The target is ferrous iron transport protein A.

Target sequence: MVERSMDYDAGSKPLNVYPLSIIEEGKTVKIVKIVGGRGLVRRLYEIGLLPGAEIQVLRNSKHGPVIIRNSLSGTFSLGFGVAKKIMVEVMQ

Starting minibinder sequence: SPEEEKNTREALDILYKVIYERVGGDLKKAWRIFDSQMRKDYPQLTPEAKKQYLKMKKEFKEMGIA

Here is the predicted structure of the unmutated complex.
């Protein structure tokens, strides 16, 4: 019962993260973590998709990639294979 | 489309696995947390994610986890 007691404080925060690939278009989200190997993480970091980054989901249709906009680095097209590994928190 | 269904289910499986690892491999606790999250933010999800969540819930109920 040693070091993690503070993850439990009285305002214990829910872990409200979701794969980017399931977020409806029009929402603004913040990247929390990337579930993947070092190569994927590095590639995403190079285009500004790292924990703390705020992005807007511009399109998430059932027949195409997820289109997102990062205000600092521009607009990107992410395949489902990548987007499902990016965990985000919904901001509105 | 079958591709969208597969990709969407895989995304939910990844989320469940993240939660499962967080709670130390407790299947039922992981499901309880996963289910609570999905219900809380249900309106924020794509239509396919809503559909796959309900399907996954039925499957987990049949396995005795949900």
């Amino acid at each position: 019962m040693v070091e993690r007691s503070m993850d439990y404080d009285a305002g214990s925060k829910p872990l409200n993260v979701y794969p980017l690939s399931i977020i409806e278009e029009g929402k603004t989200v913040k990247i929390v973590k990337i579930v993947g190997g070092r190569g994927l993480v590095r590639r995403l970091y190079e285009i500004g998709l790292l924990p703390g980054a705020e992005i807007q989901v511009l399109r998430n249709s059932k027949h195409g990639p997820v289109i997102i906009r990062n205000s600092l680095s521009g607009t990107f097209s992410l395949g489902f294979g990548v987007a499902k590994k990016i965990m985000v928190e919904v901001m509105q | 489309s079958p591709e969208e269904e597969k990709n969407t289910r895989e995304a939910l499986d990844i989320l469940y696995k993240v939660i499962y690892e967080r709670v130390g491999g407790d299947l039922k606790k992981a499901w309880r947390i996963f289910d609570s999250q999905m219900r809380k933010d249900y309106p924020q999800l794509t239509p396919e994610a809503k559909k796959q969540y309900l399907k996954m819930k039925k499957e987990f109920k049949e396995m005795g986890i949900a």

All structures and outcomes here are computed rather than measured, with each change judged by how a structure prediction rates the interface.

The first step, E10R, is expected to give a weaker binder than the starting design. In the binder's first helix, E10 forms a salt bridge with target K84. Arginine puts a positive charge where that lysine had a negative partner, and the binder can no longer be placed with confidence. Turning attraction into repulsion is a plausible cause. The starting design remains the running best.

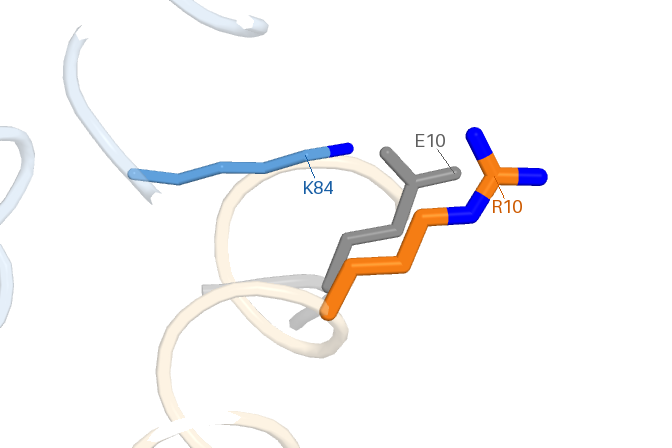
E10R beside target K84, with the old side chain in gray, the new one in orange and the target in blue. The close-ups each come from a single predicted structure, whose polar contacts are dashed; the discussion ignores those that don't recur across predictions.

With E10A/L12Y, predicted binding is weaker, and the pair is dropped. Alanine cannot form the salt bridge to target K84, while tyrosine puts a larger ring where binder L12 rested against target I22. The position of the variant on the target is uncertain. Lost charge pairing, crowding or both could be responsible.

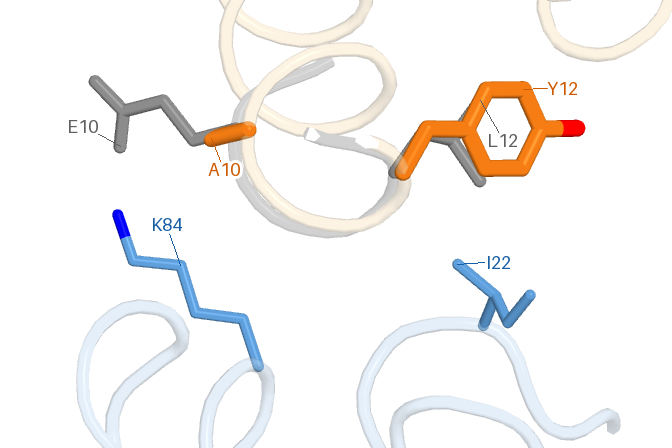
E10A/L12Y with target I22 and K84.

Next, E4L/L45R scores below the running best. Binder E4, early in the first helix, lies against target K62, and binder L45, in the loop after the second helix, touches target I22. The replacements take an acid away from a lysine and bring a charge to a hydrophobic contact. Either could explain why no reliable binding arrangement emerges.

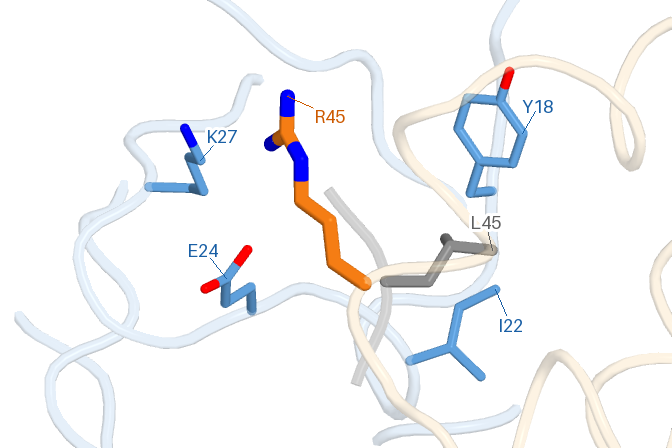
L45R with target Y18, I22, E24 and K27.

S1Q leaves predicted binding about the same and is not kept. The serine at the binder's N-terminus only grazes target H63, and glutamine, although longer, finds no lasting partner. Chain ends are often mobile, so exchanging one polar side chain for another here may matter little.

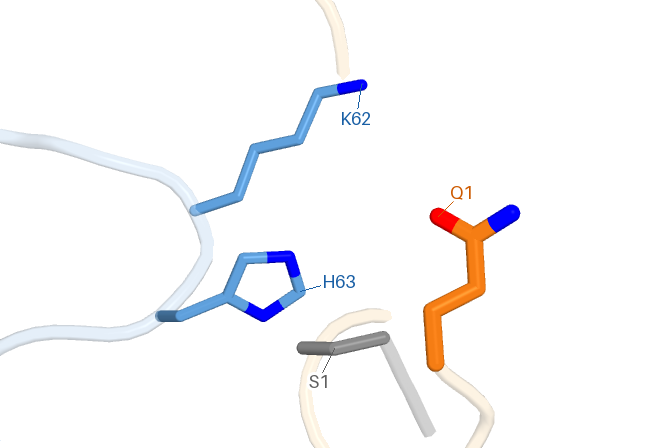
S1Q near target K62 and H63.

The step L15Y/T46Y comes out behind in the prediction. Binder L15, in the first helix, sits against target V17 and P19. Binder T46, in the loop, touches target I22 and shares a backbone-to-backbone hydrogen bond with it. With the tyrosines, the modelled complex becomes uncertain. Tyrosine has the same backbone groups as threonine, but a bulky ring at either site might hold the chains too far apart.

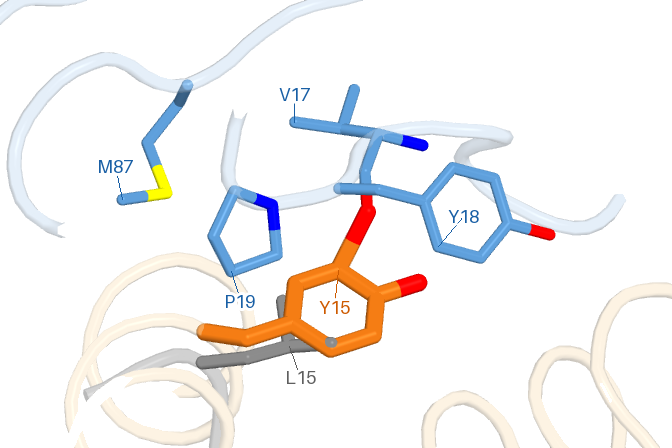
L15Y among target V17, Y18, P19 and M87.

S1Y scores about level with the running best, which stays as it is. Where serine hardly reached target H63, the tyrosine ring lies against both K62 and H63 of the target. Added contact at the edge of an interface therefore need not improve predicted binding.

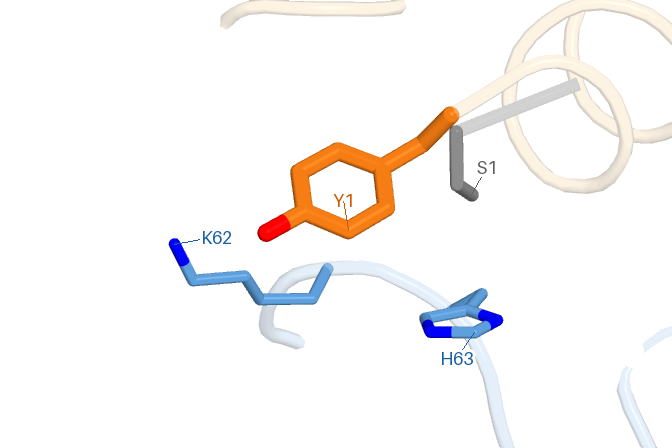
S1Y beside target K62 and H63.

For E10F, the predicted effect is negative. Phenylalanine offers a broad nonpolar surface but no charge to pair with target K84, and the variant has no dependable placement. Positive, small and aromatic replacements at binder position 10 have now all appeared in designs that fall behind. Their shared loss of the salt bridge suggests that it helps to seat the starting design.

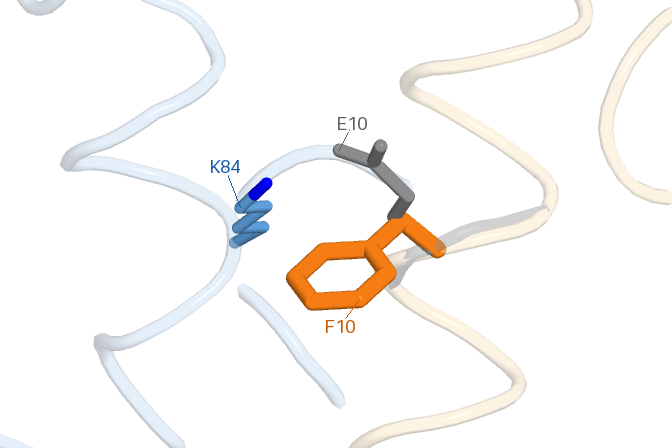
E10F laid onto the earlier design's pose, with target K84.

N7Q/A11T is expected to be a much weaker binder. Both positions face the target from the first helix, with N7 against target F80 and A11 against target P19 and K84. Each replacement adds bulk, and the prediction no longer settles on a clear complex. Threonine's branched side chain may fit poorly where alanine's methyl group sat, and it is less favorable in a helix, but the glutamine could also contribute.

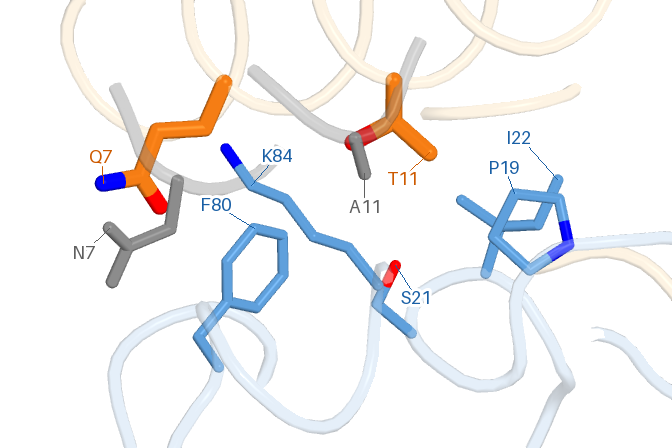
N7Q/A11T with target P19, S21, I22, F80 and K84.

V18I comes out ahead in the prediction and becomes the running best. In the first helix, valine only brushed target V35, whereas isoleucine, larger by one carbon, rests against target M87. Its neighbors adjust too: binder I19 gains contact with target L15, while binder I14 loses contact with target M87. The extra reach probably lets this part of the helix fit the hydrophobic surface more closely.

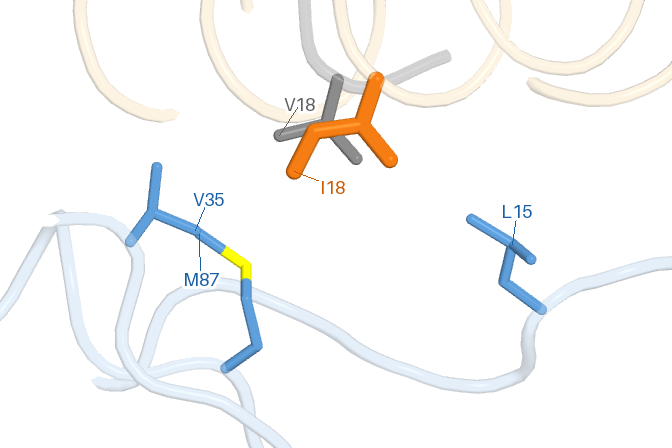
V18I with target L15, V35 and M87.

Built on that design, I19V/M38Y scores far below the running best and is discarded. Valine shortens the side chain that has just met target L15. In the second helix, tyrosine replaces a flexible methionine lying against target Y18. The variant cannot be positioned reliably, so a gap at the first site and a poorly fitting ring at the second both remain possible explanations.

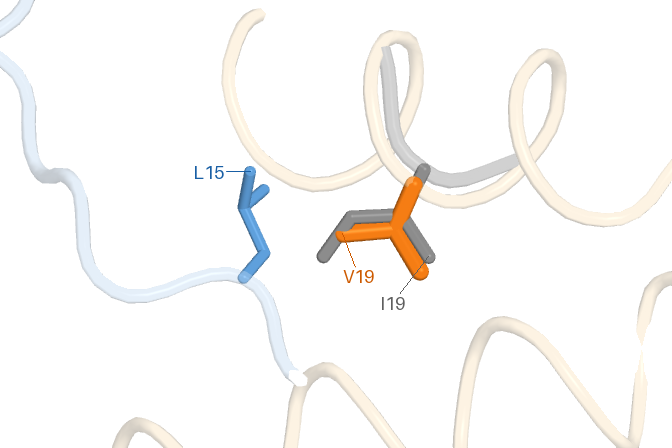
I19V beside target L15.

With I14F/M63K, predicted binding is much stronger, and both replacements join V18I in the running best. Binder I14 touched target K84, while F14 spreads across target V35, K84 and K85. Binder A11 also regains contact with K84. An aromatic ring can lie along the nonpolar stems of lysines as well as against valine. Position 63, in the binder's third helix, has no stable target contact before or after, so F14 is the likelier source of the gain, although it is not tested alone.

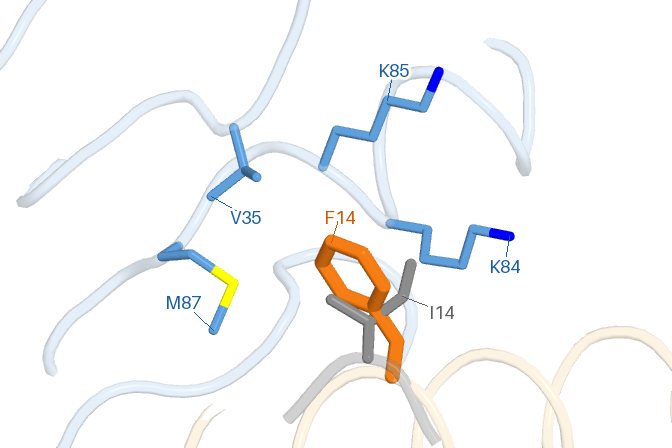
I14F among target V35, K84, K85 and M87.

L15H has a large negative effect on predicted binding. In the running best, binder L15 lies against the ring of target P19, and with histidine the binder's placement becomes doubtful. Histidine is flat and polar, and burying it is costly unless its nitrogens find hydrogen-bond partners. This site seems to prefer an aliphatic side chain, which would also fit the earlier result involving L15Y.

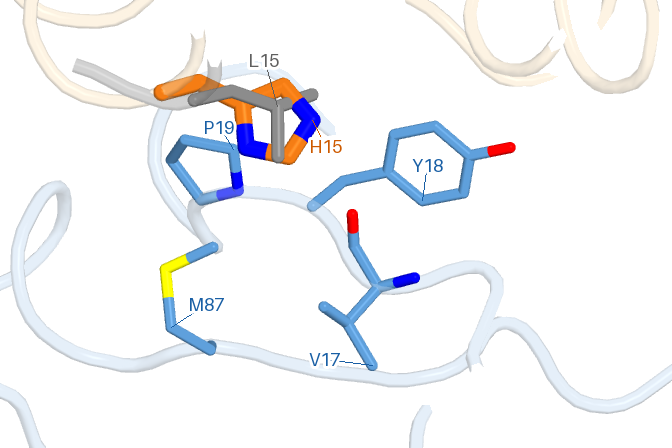
L15H with target V17, Y18, P19 and M87.

N7K/R22Y is expected to be a stronger binder, and both replacements are carried forward. Binder K7 keeps the contact that asparagine made with target F80, offering the ring a longer hydrocarbon stem. Farther along the first helix, R22 had been hydrogen bonding to the backbone of target A10, G11 and K13 and touching target G11 and L15. Y22 instead rests on target P14 and L15, nonpolar partners that suit a ring.

Meanwhile, binder K29 and I33 lose contact with target S12, and binder Q37 loses its hydrogen bond to the backbone of target L15. A close nonpolar fit may be worth more here than polar contacts with a possibly flexible loop, but the gain cannot be assigned to either replacement alone.

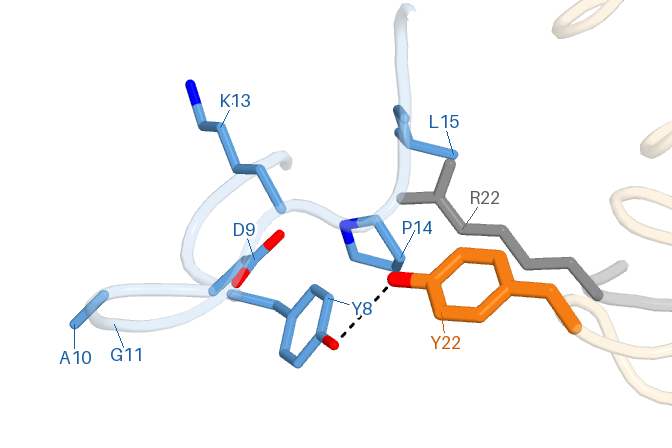
R22Y beside the target stretch from Y8 to K13, along with target P14 and L15.

S1N/L15R falls far behind in the prediction. Binder S1 has only a glancing contact with target H63, whereas binder L15 lies on target P19. No convincing complex is predicted after the change. Since the earlier replacements at position 1 made little difference, suspicion falls on arginine, which brings a charge to a nonpolar site. Like tyrosine and histidine, it differs from leucine in both shape and polarity.

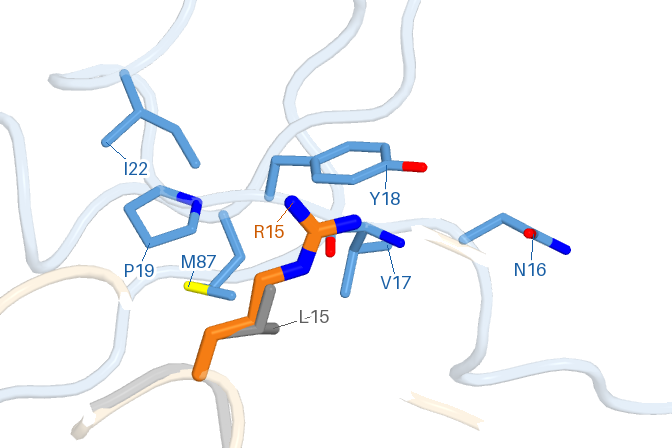
L15R overlaid on the earlier design's pose, with target N16, V17, Y18, P19, I22 and M87.

Predicted binding is much weaker for R32K/D41K, a pair in the second helix. Binder R32 has no persistent contact with the target, and lysine preserves its charge. Binder D41, however, both touches target Y18 and hydrogen bonds to it. Lysine cannot accept a hydrogen bond through its charged side chain as aspartate can, which may be why the binding arrangement becomes unclear.

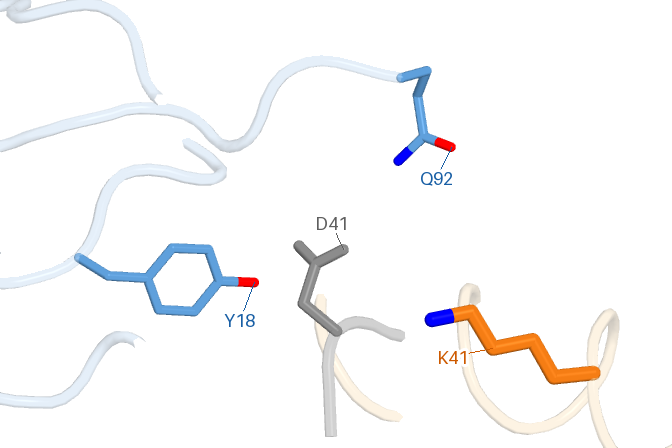
D41K from R32K/D41K, laid onto the earlier design's pose with target Y18 and Q92.

D41K on its own scores far below the running best, so this replacement is enough to cause a large loss without R32K. Again the binder has no well-defined place on the target. The likely lesson is that target Y18 is well served by a short, acidic partner, although the step does not separate the effects of length, charge and hydrogen bonding.

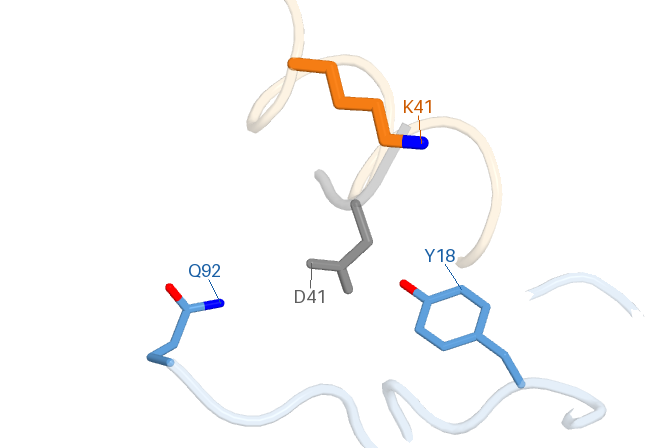
D41K alone, laid onto the earlier design's pose with target Y18 and Q92.

The predicted effect of E10I/I18K is negative, and neither replacement is kept. By now binder E10 only skims target K84, so the original salt bridge is no longer at stake. I10 settles against target F80 and K84, and binder F14 gains contact with target M87. K18, however, gives up the contact that isoleucine had with M87 and scarcely reaches target P14 and V35. That loss may outweigh the new contacts, though isoleucine at position 10 could carry its own cost.

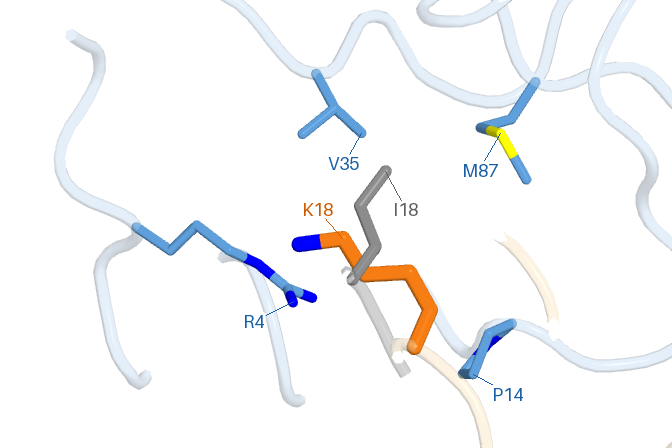
I18K with target R4, P14, V35 and M87.

K40R/A49L is expected to be a far weaker binder. Binder K40, in the second helix, makes only marginal contact with target N16, while A49, in the third, sits against target I22. The resulting complex is too uncertain to show new contacts. Arginine keeps the charge at position 40, so a reasonable guess is that leucine is too large for the space beside target I22, where binder L45 and T46 also gather.

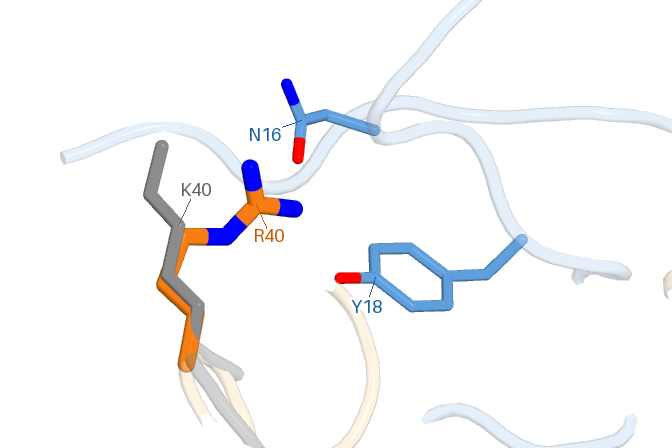
K40R overlaid on the earlier design's pose, with target N16 and Y18.

K50R makes no appreciable difference to predicted binding, and the running best is unchanged. Neither lysine nor arginine at this position in the third helix holds a contact with the target. The exchange also preserves the positive charge, so it probably leaves the interface undisturbed.

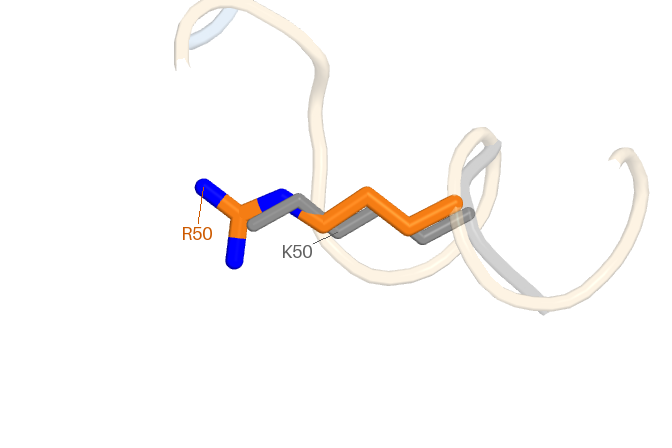
K50R, with no target residue close enough to be drawn.

The best design overall carries N7K/I14F/V18I/R22Y/M63K. It is expected to be a much stronger binder than the starting design, and its interface is predicted with confidence.

Final sequence: SPEEEKKTREALDFLYKIIYEYVGGDLKKAWRIFDSQMRKDYPQLTPEAKKQYLKMKKEFKEKGIA

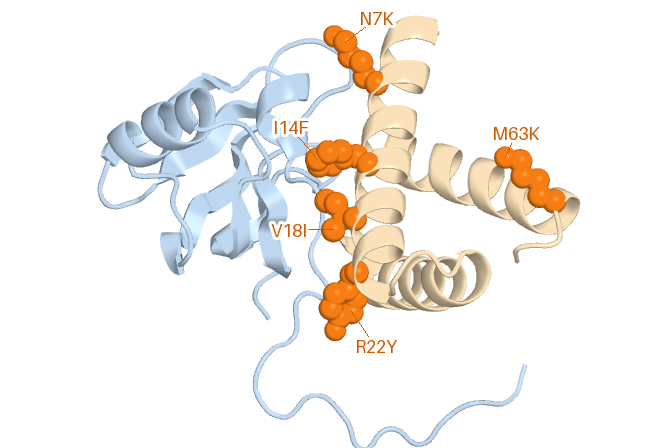
The whole final complex, with the target in pale blue, the binder in pale orange and the side chains that differ from the start as orange spheres.

Against this target, the predictions favor a first helix with a largely nonpolar binding face. That means an aromatic ring at binder position 14 against target V35 and K84, leucine at 15 against target P19, and isoleucine at 18 against target M87. A small A11 fits beside target P19, F80 and K84. On either side, binder K7 meets target F80 and binder Y22 covers target P14 and L15, while binder E4 lies against target K62. Among the retained replacements, only V18I is shown to help by itself, and the evidence for the others comes from pairs.

The second helix and the following loop supply the hydrogen bonds. Binder Q37, M38 and D41 surround target Y18, with aspartate strongly favored over lysine at 41, and Q37 also bonds to the backbone of target N16 and V17. Binder Q44 bonds to target K27 and the backbone of target E24, although neither glutamine is varied in these steps. Binder L45, T46 and A49 enclose target I22, where the predictions appear to favor the existing nonpolar or compact side chains.

The predictions argue against polar or charged replacements at binder positions 15 and 18, against lysine at 41, and against removing E10 while it pairs with target K84. More tentatively, they discourage a charge at 45 and extra bulk at 11, 38, 46 or 49. The replacements tried at positions 1 and 50 offer little. What the predictions favor most is a closer hydrophobic fit along the first helix, with the contacts around target Y18 and I22 preserved.